Mutating a minibinder against Shewanella 5-formyltetrahydrofolate cyclo-ligase

Target sequence: MNRDFIRRHIRQERKSYTQAEQHQLSLIACRHMLAEIQQKNAQTVALYISHDGELATQKLIEALWHIGVKTYLPRIHPFSKGNLLFLHYHAESKMVFNQYGIAEPALSVQDIIPVNKLDMIVTPLVAFDDKGNRMGMGGGYYDRTLCQVIDGKPLAVGFAHDCQQVSQLPVEYWDVPLPIIITPTRRISCI

Starting binder, 65 residues: DELNKPTKVFNISPESLRLLNEVIDRAYDNRESGGIRKQEELMRKLFRAESDEEWKRLAEEFLAQ

The site on this cyclo-ligase has two main parts: a loop from H77 to K81, which includes P78 and F79, and a stretch from A106 to K117, rich in nonpolar side chains. The binder faces them with an N-terminal loop and three helices. Every structure and outcome here is computed, not measured.

Each round mutates the current lead, the best design so far. Below, target residues are marked as such, and all others belong to the binder.

Round 1. W55F shrinks an aromatic residue in helix 3 that rests against target F79. Is its expected effect beneficial, detrimental or neutral? Prediction: Strongly beneficial, and the variant becomes the current lead. F55 still meets target F79, while F47 gains contact with target I112 and D29 forms a salt bridge with target K117. The smaller ring may let the binder settle more closely.

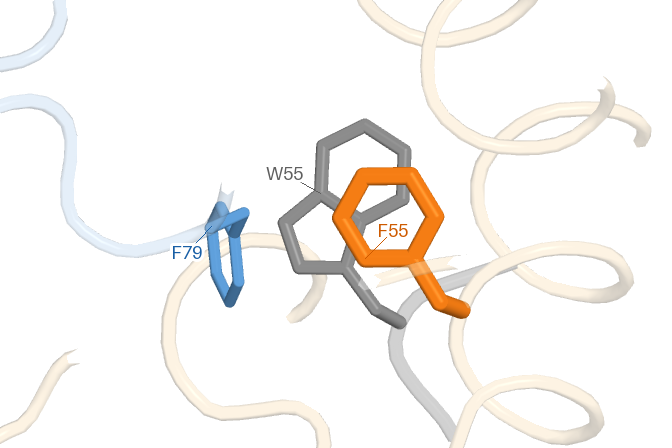
W55F beside target F79, with the old side chain gray, the new one orange and the target blue. Only one of the repeated predictions is pictured each time, with dashes for its possible hydrogen bonds; the description keeps to bonds found in a majority of the models.

Round 2. L17F puts a ring in helix 1, where leucine only grazes target H77 and S80. What is the modelled net effect on binding? Prediction: A net loss. F17 now lies against both residues, and V9 reaches target F79. The added contacts do not explain the loss, though a bulky ring may suit this polar spot poorly.

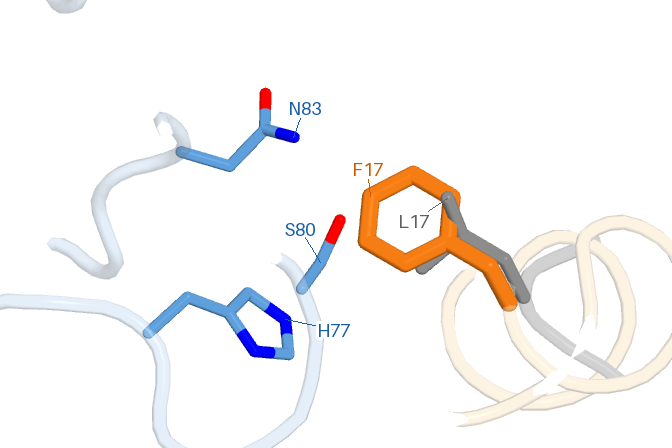
L17F with target H77, S80 and N83.

Round 3. N4V comes with Y28S. In the loop, N4 hydrogen-bonds to target R75 and the backbone of target L107, and touches target A106 and L107. In helix 1, Y28 lies across target I113, P114 and K117. Is the variant expected to bind more tightly or more loosely? Prediction: Far more loosely. V4 keeps a backbone bond and packing with target L107, and L3 shifts its contacts. S28 hydrogen-bonds to target K117 and retains target P114 but loses target I113. Serine probably cannot replace the ring's broad surface, although either mutation could contribute.

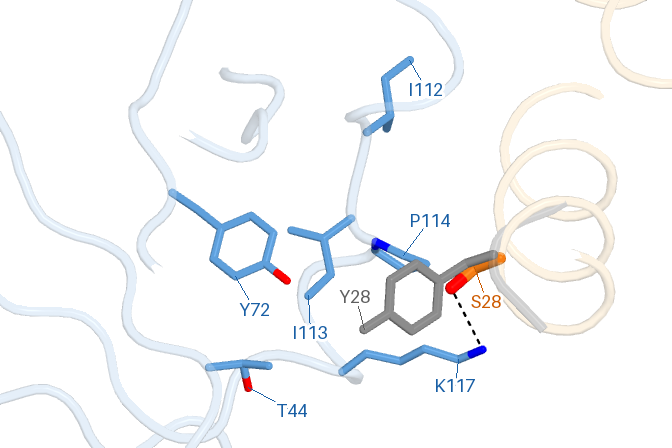
Y28S among target T44, Y72, I112, I113, P114 and K117.

Round 4. I24K changes a helix 1 residue touching target I112 and P114. F47N changes a helix 2 residue nestled among target P78, F79, L107, V109 and I112. Would the modelled variant lose its grip? Prediction: Yes, its grip loosens greatly. No reliable bound structure emerges. Placing a charge and an amide against nonpolar surface is probably costly, but their effects cannot be separated.

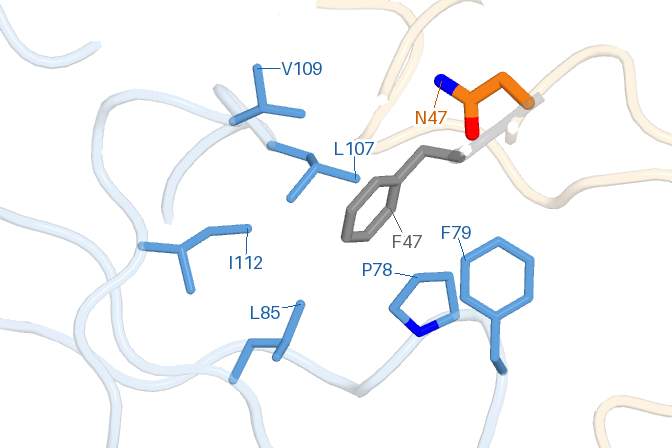
F47N laid onto the earlier design's pose, with target P78, F79, L85, L107, V109 and I112.

Round 5. Y28R and F47Q replace the ring on target I113, P114 and K117 and the ring that spans both parts of the site. Does the variant gain or lose predicted affinity? Prediction: It loses a great deal. Its placement on the target is uncertain, so new contacts cannot be assigned. Flexible polar side chains seem poor substitutes for one or both rings.

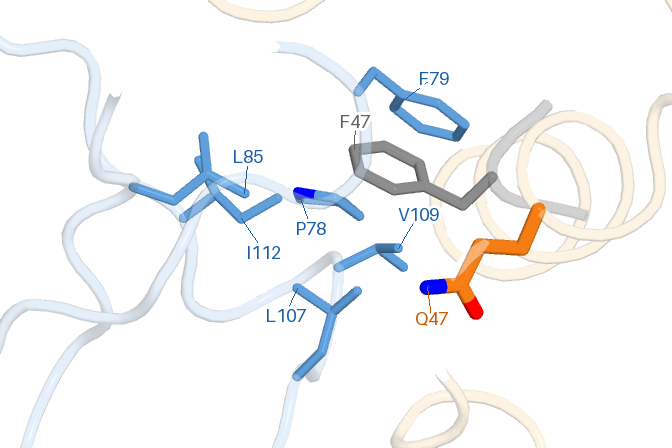
F47Q laid onto the earlier design's pose, with target P78, F79, L85, L107, V109 and I112.

Round 6. N4V removes the amide that bonds to target R75, and Y28L puts leucine where tyrosine meets target I113, P114 and K117. Which label fits: beneficial, detrimental or neutral? Prediction: Strongly detrimental. The model finds no dependable arrangement for the complex. Nonpolar character alone may be insufficient at position 28, though N4V again clouds the comparison.

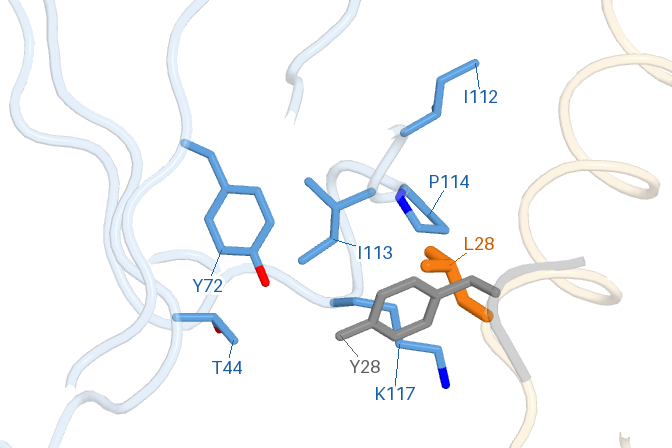
Y28L laid onto the earlier design's pose, near target I112, I113, P114 and K117.

Round 7. N4Q lengthens the loop amide that contacts target R75, A106 and L107. What is the computed net effect on binding? Prediction: Essentially none, so the current lead stays. Q4 gives up those contacts and merely brushes target V96. The hydrogen bonds of N4 therefore look dispensable, which points toward Y28 as the main source of the losses in rounds 3 and 6.

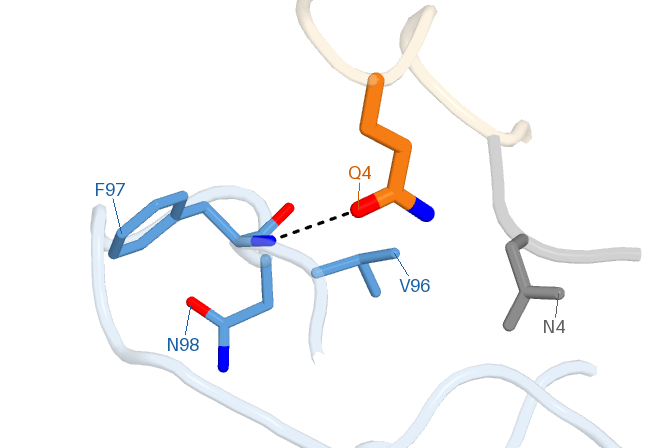
N4Q with the old binder laid onto the new pose, near target V96, F97 and N98.

Round 8. L3A and V9E alter loop residues that touch target L107 and P78, respectively. Is binding expected to be tighter or looser than the current lead's? Prediction: Neither; it binds about as well, and the pair is not kept. Neither new residue holds a lasting contact, and N4 loses its hydrogen bonds to the target. This part of the loop appears to contribute little.

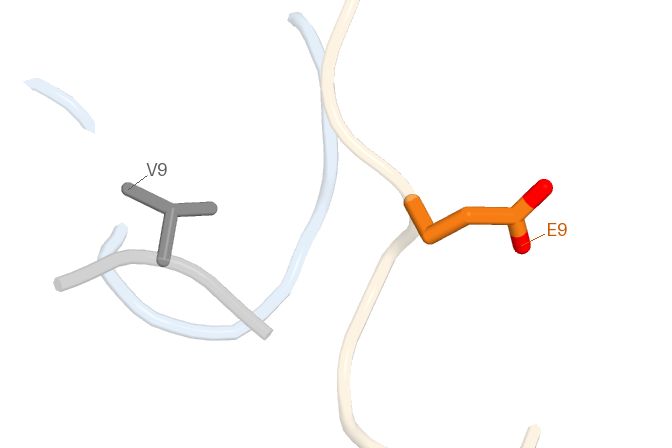
V9E with the old binder laid onto the new pose and no target residue near enough to draw.

Round 9. N4M replaces the amide bonded to target R75 and L107, while L17F enlarges the leucine skimming target H77 and S80. Would the modelled grip weaken? Prediction: Yes, it loosens. M4 finds no stable partner, and F17 again presses on target H77 and S80. The result resembles that of L17F alone, making the ring the likelier cause.

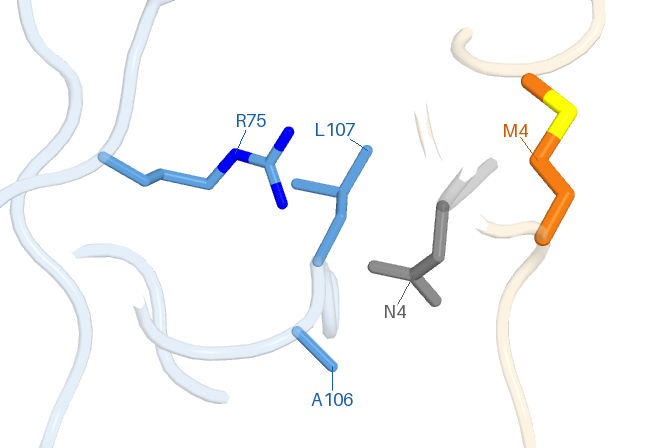
N4M with target R75, A106 and L107.

Round 10. Y28I swaps the ring on target I113, P114 and K117 for a branched chain, and M43W enlarges a helix 2 residue touching target V109. Does computed affinity rise or fall? Prediction: It falls sharply. There is no trustworthy pose to inspect. Isoleucine may cover too little of the patch, tryptophan may crowd the interface, or both.

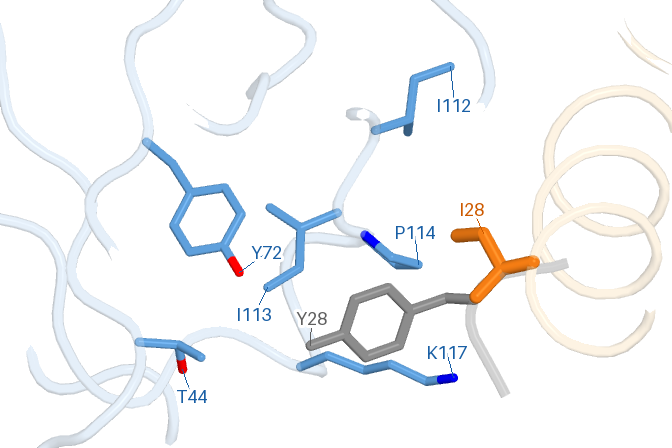
Y28I among target T44, Y72, I112, I113, P114 and K117.

Round 11. T7P in the loop and R37E in helix 2 change residues that have no regular contact with the target. Is the pair beneficial, detrimental or neutral? Prediction: Beneficial, and both mutations join the current lead. P7 sits against target P78 and F79, and F10 adds target P78, S80 and K81, while N4 loses its hydrogen bonds. E37 stays out of contact. Proline may stiffen the loop in a useful shape, but the charge reversal could also help from a distance.

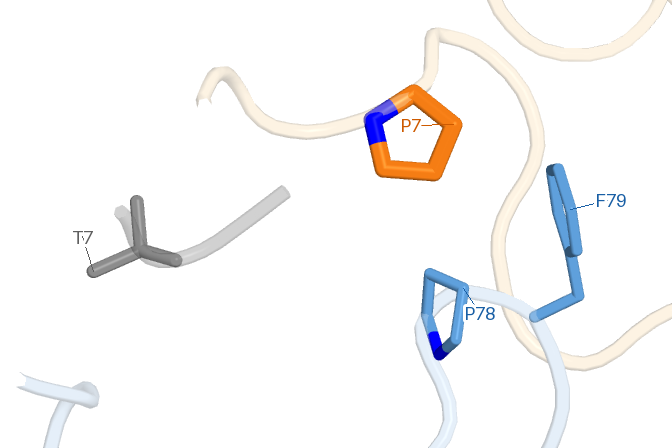
T7P with the old binder laid onto the new pose, beside target P78 and F79.

Round 12. P7E and N11D put two acids in the loop. P7 rests on target P78 and F79, and N11 hydrogen-bonds to the backbone of target F79 and K81. What net effect on binding is expected? Prediction: A large net loss. The binder shifts, neither acid holds a contact, and F10 leaves target P78, F79 and S80. New contacts, including K8 on target F79, do not compensate. The acids may favor water over the nonpolar rings and backbone offered here.

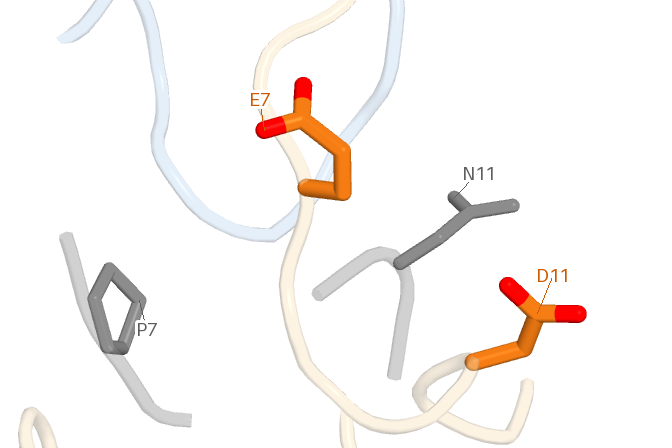
P7E and N11D with the old binder laid onto the new pose and no target residue near enough to draw.

Round 13. F10N removes a loop ring lying along target P78 to K81, and N11S shortens the neighbor bonded to target F79 and K81. Does the modelled variant bind more tightly or more loosely? Prediction: Neither; it binds about as well, and the current lead stands. N10 only skims that stretch, and S11 grazes target F79. Neither the ring nor the amide seems essential.

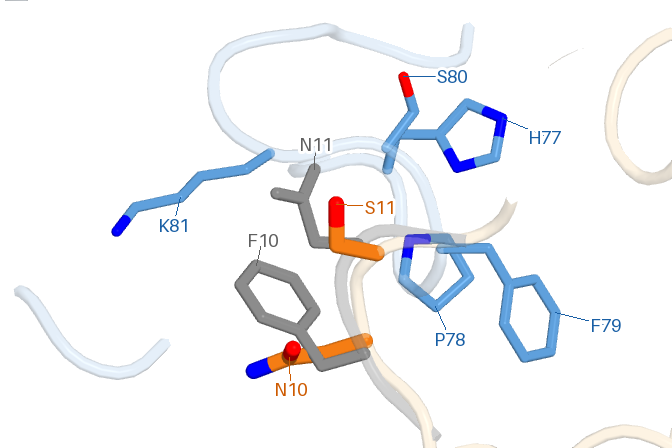
F10N and N11S with target H77, P78, F79, S80 and K81.

Round 14. P7W enlarges the residue on target P78 and F79, and F47Y adds a hydroxyl to the ring on target P78, F79 and L107. Is the variant expected to lose grip? Prediction: Yes, its grip loosens. W7 just reaches target Q99, Y47 loses target L107, and F10 comes off target P78, F79 and S80, although N4 regains contacts. Tryptophan may displace the loop, or the hydroxyl may fit its nonpolar surroundings poorly.

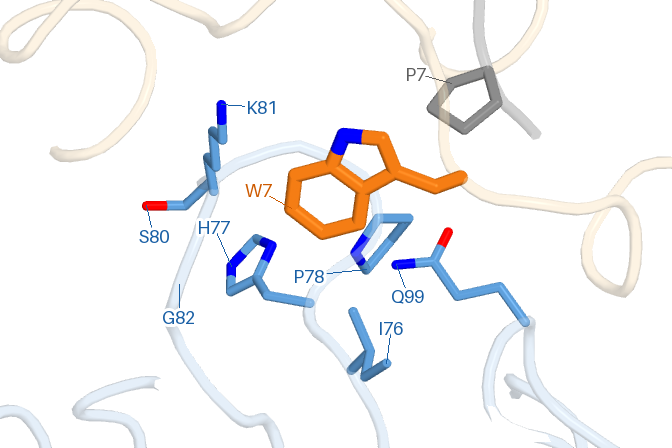
P7W with the old binder laid onto the new pose, near target H77, P78, S80, K81 and Q99.

Round 15. N11Y replaces the residue bonded to target F79 and K81. E40L replaces a helix 2 acid that hydrogen-bonds to target S108 and the backbone of target V109. Does the variant gain or lose predicted affinity? Prediction: Neither; affinity is about conserved, and the pair is set aside. Y11 lies along target F79, S80 and K81, and L40 meets target Q110. P7 loses its contacts, while I24, D29 and F47 gain some. New packing may offset the lost hydrogen bonds.

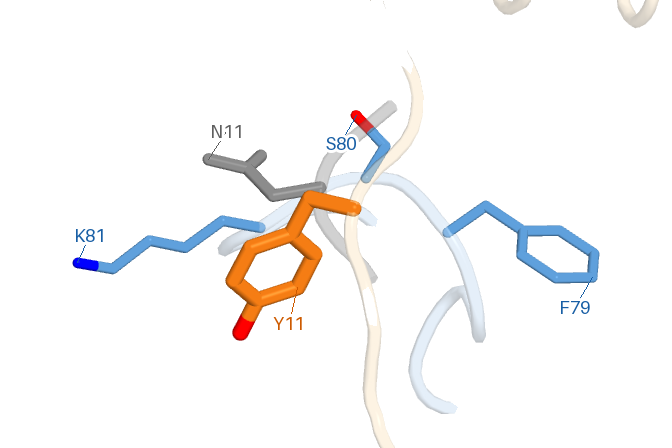
N11Y with target F79, S80 and K81.

Round 16. F10Q replaces the ring along target P78 to K81, and I36M changes a loop residue touching target Q110. Which label applies: beneficial, detrimental or neutral? Prediction: Beneficial, and both enter the current lead. Q10 makes only glancing contact, M36 stays on target Q110, and L46 now reaches target F79, while N11 loses its backbone bond to that residue. A subtle repacking may help, but the contacts do not show which mutation is responsible.

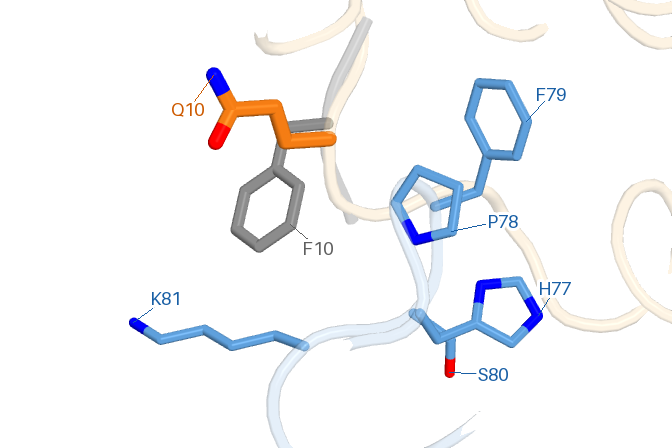
F10Q with target H77, P78, F79, S80 and K81.

Round 17. Q10E charges the residue skimming target P78 to K81, and Q39Y puts a ring in helix 2 where glutamine meets target V109. What is the modelled net effect on binding? Prediction: No appreciable effect, so the current lead is unchanged. E10 still only skims the loop, Y39 keeps target V109, and L46 loses target F79. Both positions appear tolerant, and the L46 contact may matter little.

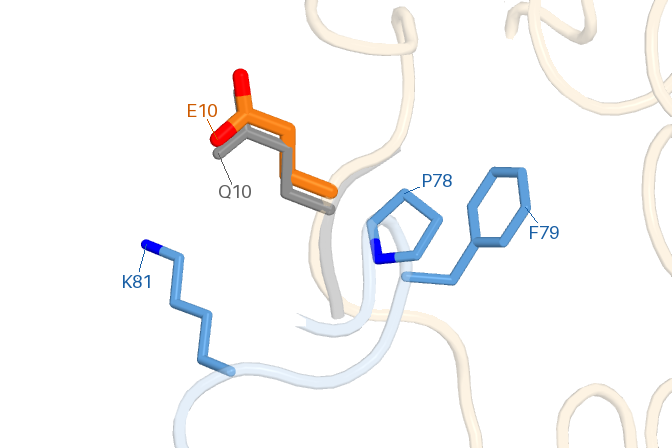
Q10E with target P78, F79 and K81.

The best design overall comes from round 16. It carries T7P, F10Q, I36M, R37E and W55F, ranks far above the start, and has a confidently predicted interface.

Final sequence: DELNKPPKVQNISPESLRLLNEVIDRAYDNRESGGMEKQEELMRKLFRAESDEEFKRLAEEFLAQ

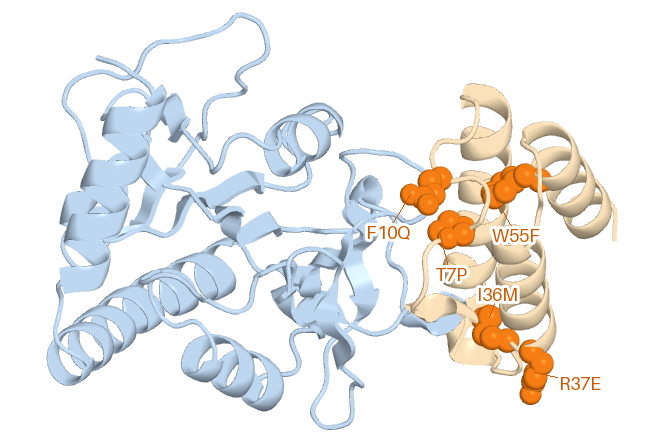
The whole final complex, with the target pale blue, the binder pale orange and side chains that differ from the start as orange spheres.

The predictions favor a binder that covers both parts of the site with fitted nonpolar side chains. Target F79 is the hub, surrounded by the binder's P7, I12, L20, M43, L46, F47 and F55. M43 and F47 also reach target L107, I24 covers target I112, and Y28 spans target I113, P114 and K117. The clearest gain is phenylalanine over tryptophan at 55. Paired mutations suggest keeping tyrosine at 28, phenylalanine at 47 and proline at 7, with thinner evidence for I24 and M43.

The edges look more forgiving. Positions 3, 4, 9, 10, 11, 39 and 40 each accept at least one substitution without a predicted loss of binding, even where hydrogen bonds disappear. The predictions disfavor phenylalanine at 17 and, on the evidence of pairs, polar replacements at 24, 28 and 47, aliphatic ones at 28, tryptophan at 7 or 43, and acids at 7 and 11 together.